Biochemist: The target is mif-2, an MIF-like protein from Strongyloidea nematodes, identified by orthology to a C. elegans protein. We may have just one domain of it.

Target sequence: MNKPKSRILIEVYAGQRMTHGGSRNPVVAFKIESIGSLSAEDNIRHTEKITHLCQEVFHVPKDKVVISYFDMKPIHVGFNGTTVAAATL

Starting nanobody: QVQLVESGGGLVQAGGSLRLSCVVSGSFSFGLLEGWYRQAPGKQRELVAAIFGNGKTVYVDSVKGRFTISKDNAKKTVYLQMNSLKPEDTADYFCNLDSMDDDLDEVWGQGTQVTVSS

What is the site like?

Structural biologist: It combines a helical face, including Arg45, His46, Lys49 and Leu53, with neighboring strands and loops. Numbering runs sequentially along each chain, without an antibody scheme. All structures and binding effects here are predictions from modelled interfaces, not measurements. Each design is compared with its parent, the best design so far.

Biochemist: What happens with glycine in place of the binder's Leu32 and glutamine in place of Asp101?

Structural biologist: That is expected to hurt badly. Leu32, in CDR1, nestles against target Ile10, Ile32, His46 and Ile50, while Asp101, in CDR3, only grazes Ser37. The variant has no reliable placement. Losing leucine's hydrophobic bulk is a plausible cause, though the two substitutions aren't separated.

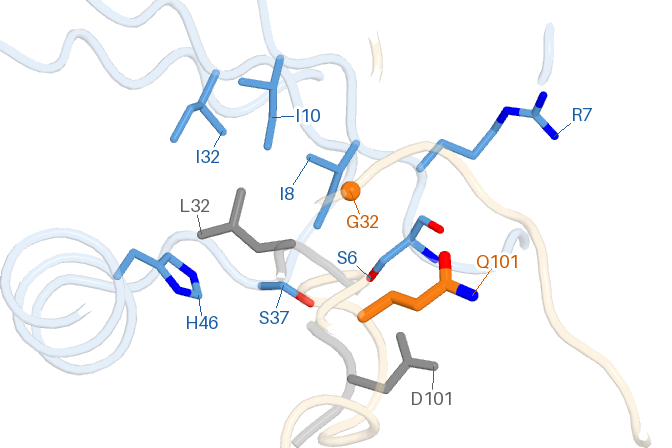
Gly32 and Gln101 replace Leu32 and Asp101 near target Ile10, Ile32 and Ser37, with old side chains gray, new ones orange and target residues blue. These views use one predicted model apiece and draw its polar contacts as dashes; the text counts only contacts that most of the models share.

Biochemist: Aspartate in place of Phe52, with valine in place of Leu104?

Structural biologist: It scores far below the parent, with no dependable pose. Phe52, in CDR2, lies against target Ile10, Phe30 and Leu53, a greasy patch that probably disfavors a charge. Leu104 merely brushes target Arg45.

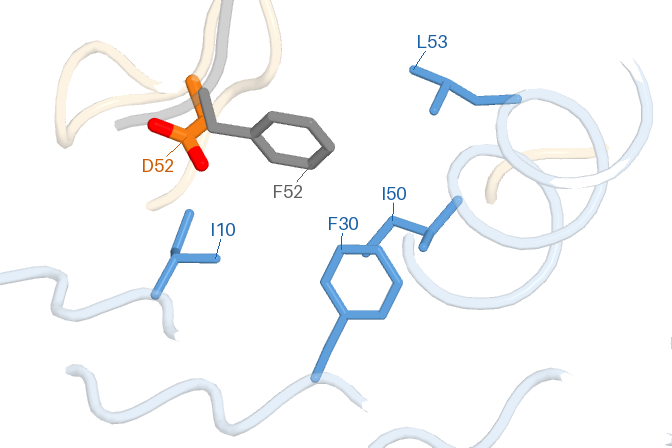
Aspartate replaces Phe52 near target Ile10, Phe30 and Leu53, overlaid on the parent's pose.

Biochemist: Leucine in place of Lys56, and tyrosine in place of Asp98?

Structural biologist: The pair is predicted to stabilize the complex and becomes the parent. Leu56 touches target Val12, as lysine did. Tyr98, in CDR3, gives up aspartate's salt bridge to target Arg45, but hydrogen-bonds to Arg45 and His46, including the latter's backbone, and rests against both and Lys49. Combining a broad ring with a hydroxyl may be the advantage. Framework Tyr37 also gains a bond to Lys49, while Leu32 loses some packing.

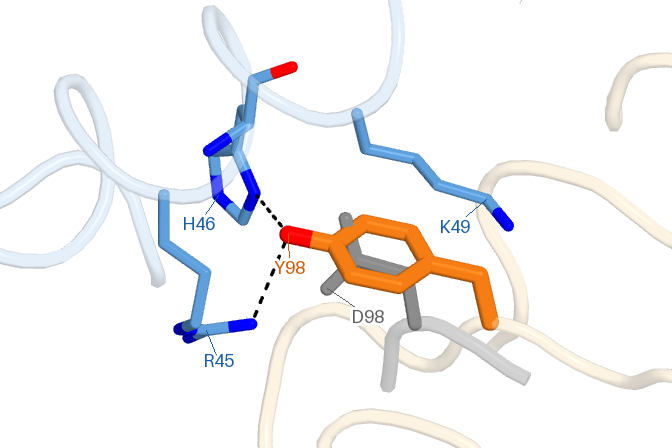
Tyrosine replaces Asp98 beside target Arg45, His46 and Lys49.

Biochemist: What about phenylalanine in place of both Tyr98 and Asp105?

Structural biologist: The predicted harm is large, and the binding position becomes uncertain. The substitutions remove Tyr98's hydroxyl and Asp105's salt bridge to target Arg45. Either loss could matter on this polar surface.

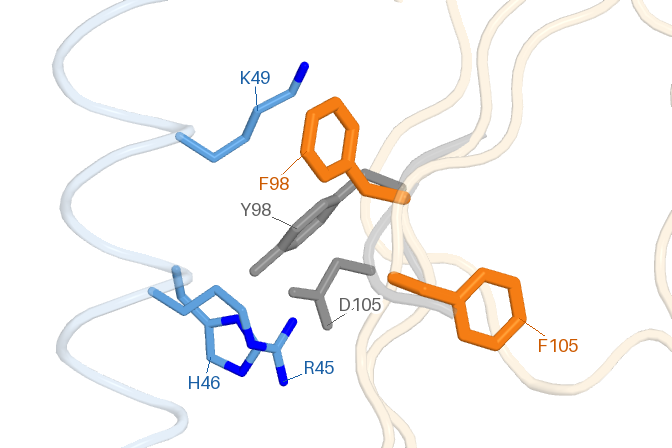
Phenylalanines replace Tyr98 and Asp105 near target Arg45, His46 and Lys49, overlaid on the parent's pose.

Biochemist: Tyrosine in place of the binder's Phe30, and asparagine in place of Tyr98?

Structural biologist: This is expected to hurt greatly, and no convincing pose emerges. Phe30, in CDR1, had leaned on target Ser6 and Ile8. Asparagine can hydrogen-bond but lacks tyrosine's reach and ring, which may contribute.

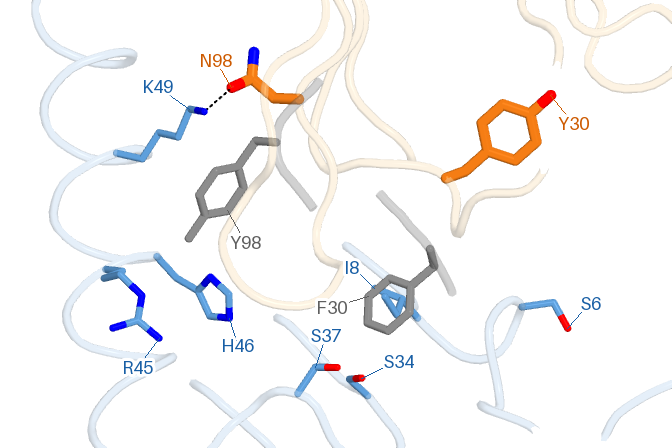
Tyr30 and Asn98 replace Phe30 and Tyr98 near target Ser6, Ile8, Arg45 and His46.

Biochemist: Valine in place of Phe52, with leucine in place of Tyr59?

Structural biologist: It scores below the parent and cannot be placed reliably. Valine is hydrophobic but may be too small to span target Ile10, Phe30 and Leu53. Tyr59, in CDR2, only skims target Val57, yet could share the responsibility.

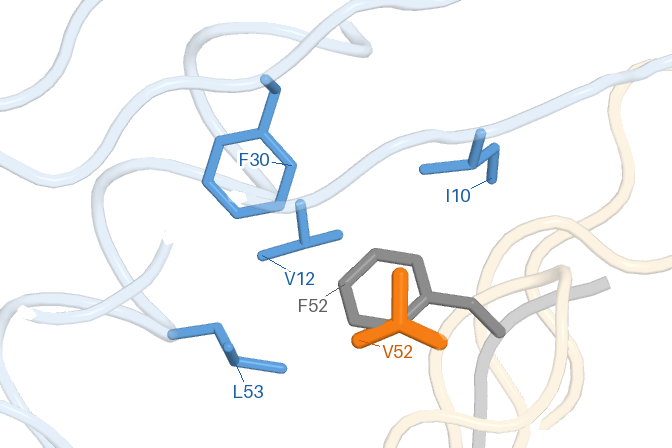
Valine replaces Phe52 near target Ile10, Phe30 and Leu53.

Biochemist: Tyrosine in place of Leu32, and serine in place of Asp101?

Structural biologist: Together they are predicted to be harmful. Tyr32 meets target Leu9 instead of Ile10 and Ile50, suggesting that the ring fits poorly in leucine's spot. Ser101 makes only glancing contacts, and the binder's Met100 loses target Ile8.

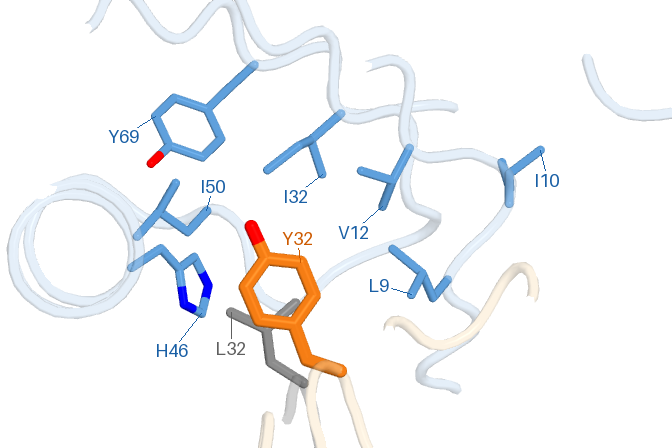
Tyrosine replaces Leu32 among target Leu9, Ile10 and Ile50.

Biochemist: Arginine in place of Asn54, plus leucine in place of Tyr98?

Structural biologist: That falls far below the parent's score, without a trustworthy pose. Asn54, in CDR2, had hydrogen-bonded to the backbone of target Ile10, and arginine may be too long for that. Leucine cannot supply Tyr98's side-chain hydrogen bonds.

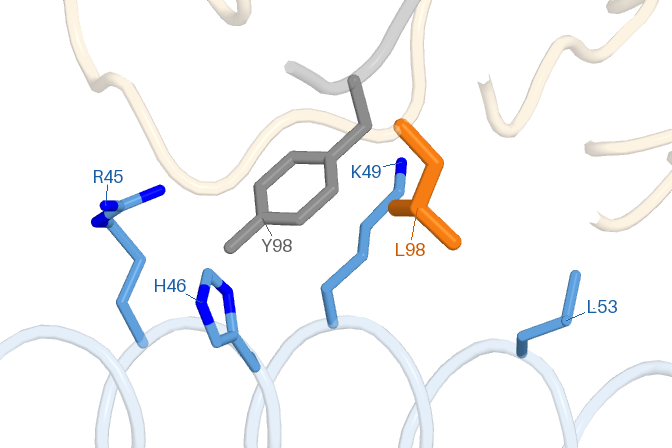
Leucine replaces Tyr98 near target Arg45, His46 and Lys49, overlaid on the parent's pose.

Biochemist: Leucine in place of Gly31, and lysine in place of Asn54?

Structural biologist: These are predicted to destabilize the complex. Neither keeps a consistent contact, so Gly31's light touch on target Ile8 and Asn54's backbone bond both disappear. As with arginine, a long cation seems a poor stand-in for a short amide.

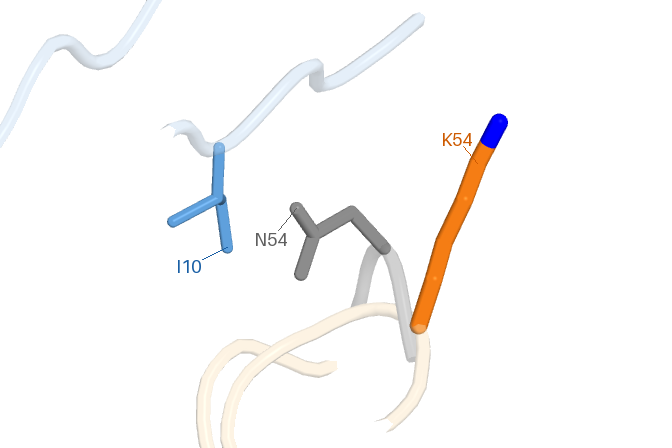
Lysine replaces Asn54 near target Ile10.

Biochemist: Asparagine in place of the binder's Phe30, with valine in place of Gly31?

Structural biologist: This is expected to help, and both are carried forward. Asn30 stays against target Ser6 and Ile8 and adds hydrogen bonds to Ser6 and Ser37, so an amide seems to suit these hydroxyl-bearing residues. Val31 brushes target Ile8 and Ile10, while Met100 trades packing against Ser37 for Ile32. Neither substitution can claim the gain alone.

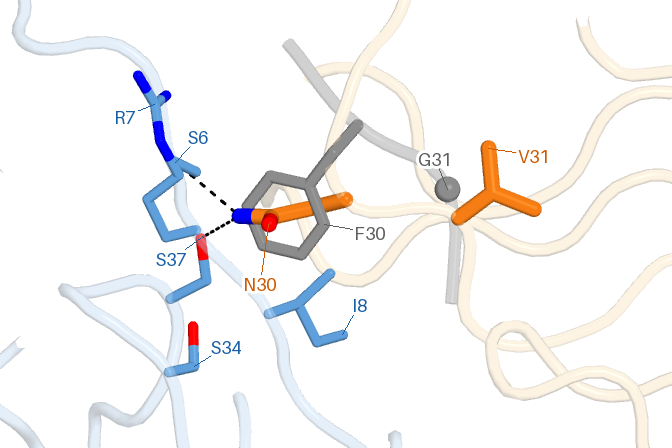
Asn30 and Val31 replace Phe30 and Gly31 near target Ser6, Ile8 and Ser37.

Biochemist: Glutamine in place of Asn96, and serine in place of Met100?

Structural biologist: The design scores below its parent, although Gln96 makes a hydrogen bond to target Lys49, which asparagine only grazed. Met100, in CDR3, had reached among target Ile8, Ile32, Leu38 and His46. Serine is probably too small and polar to fill that space.

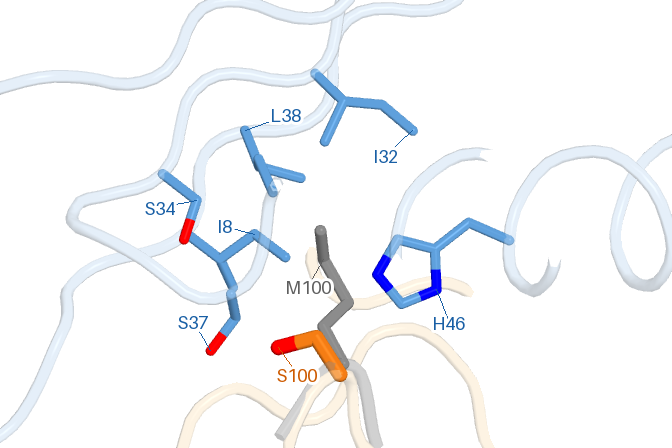
Serine replaces Met100 near target Ile8, Ile32, Leu38 and His46.

Biochemist: Lysine in place of Tyr59, and proline in place of Glu106?

Structural biologist: A large destabilization is predicted. Neither new residue holds a contact, and Glu106's salt bridge to target Lys49 is gone. The pose shifts, with the binder's Leu33 and Tyr37 also leaving Lys49, which suggests that this lysine helps anchor the nanobody.

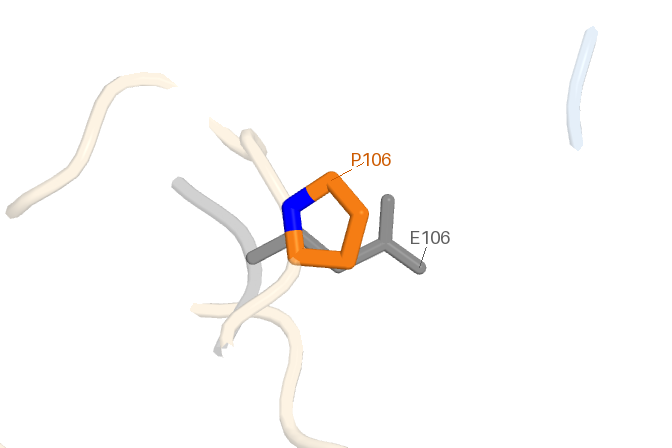
Proline replaces Glu106, with the parent overlaid on the new pose and no target residue close enough to draw.

Biochemist: Serine in place of Gly53, with proline in place of Asp102?

Structural biologist: They are predicted to be helpful, giving a new parent. Asp102, in CDR3, sat near target Asp42, like charge beside like. Proline rests against Asp42 instead, presumably relieving repulsion. Ser53, in CDR2, lightly touches target Ile10 and Val12 and may contribute too. Asp101 loses a hydrogen bond to target Ser37.

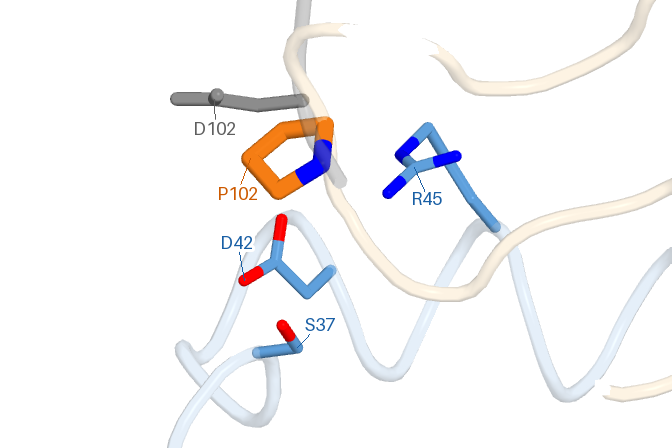
Proline replaces Asp102 near target Ser37, Asp42 and Arg45.

Biochemist: Tyrosine in place of Ser27, and glycine in place of Asp101?

Structural biologist: Those are expected to hurt. Position 27 has no lasting contact either way. Gly101 loses a faint contact with target Arg45, and both Tyr98 and Met100's backbone lose hydrogen bonds to that arginine. Glycine might loosen CDR3.

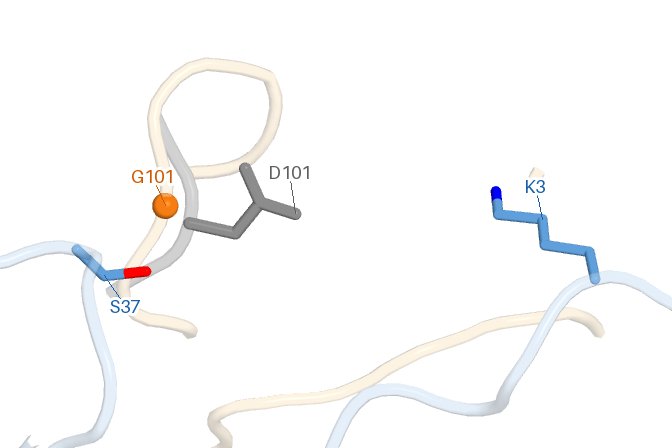
Glycine replaces Asp101 near target Lys3 and Ser37.

Biochemist: Leucine in place of Met100, and glutamate in place of Asp103?

Structural biologist: The pair is predicted to be harmless but no improvement, so the parent stays. Leu100 keeps target His46 and the backbone bond to Arg45, while exchanging Ile10, Ile32 and Leu38 for Ile8. Another sizeable hydrophobic residue apparently suffices. Position 103 remains out of steady contact.

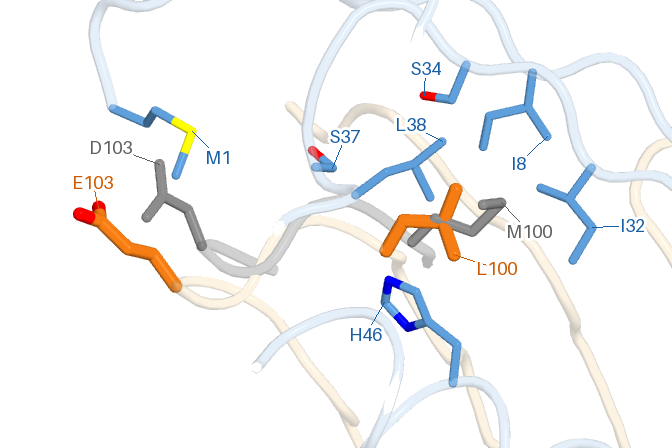
Leu100 and Glu103 replace Met100 and Asp103, shown with target Ile8, Ile32, Leu38 and His46.

Biochemist: Tyrosine in place of Ser29, and glycine in place of Asn30?

Structural biologist: It scores level with the parent, which is retained. Gly30 gives up the hydrogen bond to target Ser37 and most contact with Ile8, while Tyr29 newly meets target Lys3. These may cancel, or Asn30 may be dispensable.

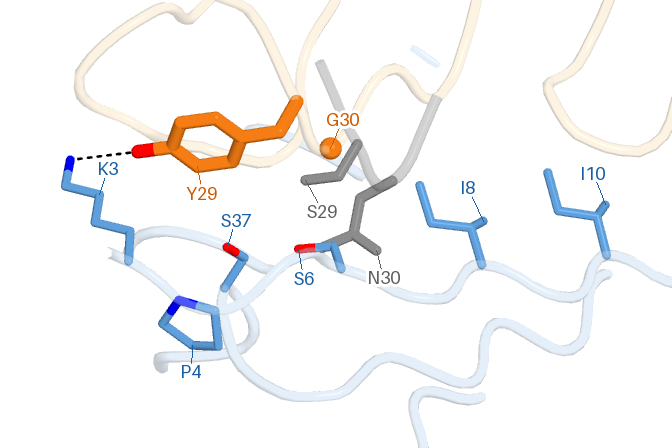
Tyr29 and Gly30 replace Ser29 and Asn30 near target Lys3, Ile8 and Ser37.

Biochemist: Serine in place of Leu56, and proline in place of Tyr59?

Structural biologist: That combination is predicted to be harmful. Ser56 loses leucine's slight contact with target Ala14. Pro59 reaches target Phe58, but the binder's Leu33 and Tyr37 let go of Lys49, and Val58 leaves Leu53. Proline may disturb how CDR2 sits.

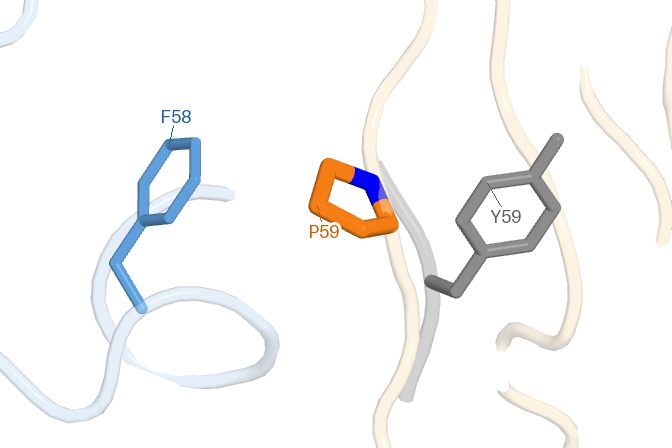
Proline replaces Tyr59 near target Phe58.

Biochemist: Which design comes out best overall?

Structural biologist: The one carrying Asn30, Val31, Ser53, Leu56, Tyr98 and Pro102. It scores far above the starting nanobody, with moderate confidence in its predicted interface.

Its sequence: QVQLVESGGGLVQAGGSLRLSCVVSGSFSNVLLEGWYRQAPGKQRELVAAIFSNGLTVYVDSVKGRFTISKDNAKKTVYLQMNSLKPEDTADYFCNLYSMDPDLDEVWGQGTQVTVSS

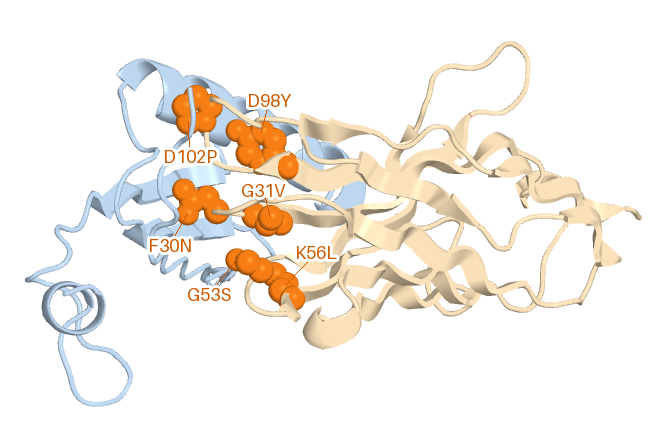
The final complex shows the target in pale blue, the binder in pale orange, and side chains that differ from the start as orange spheres.

Biochemist: So what does this target want from a binder?

Structural biologist: The predictions favor polar partners for the target's basic residues: Tyr98 at Arg45 and His46, Asp105 at Arg45, and Tyr37, Asn96 and Glu106 around Lys49. They favor hydrophobic side chains alongside: Leu32 at target Ile50, Phe52 at target Phe30 and Leu53, Leu33 and Val58 also at Leu53, and methionine or leucine at binder position 100. A short amide at 54 suits the target's loop backbone, and an uncharged residue at 102 suits its Asp42.

They argue against shrinking the hydrophobic anchors, long cations at 54, and stripping away partners of Arg45 or Lys49. Every design replacing Tyr59 or Asp101 also scores lower, which their sparse contacts don't explain. Since all substitutions come in pairs, each single-position preference remains an inference.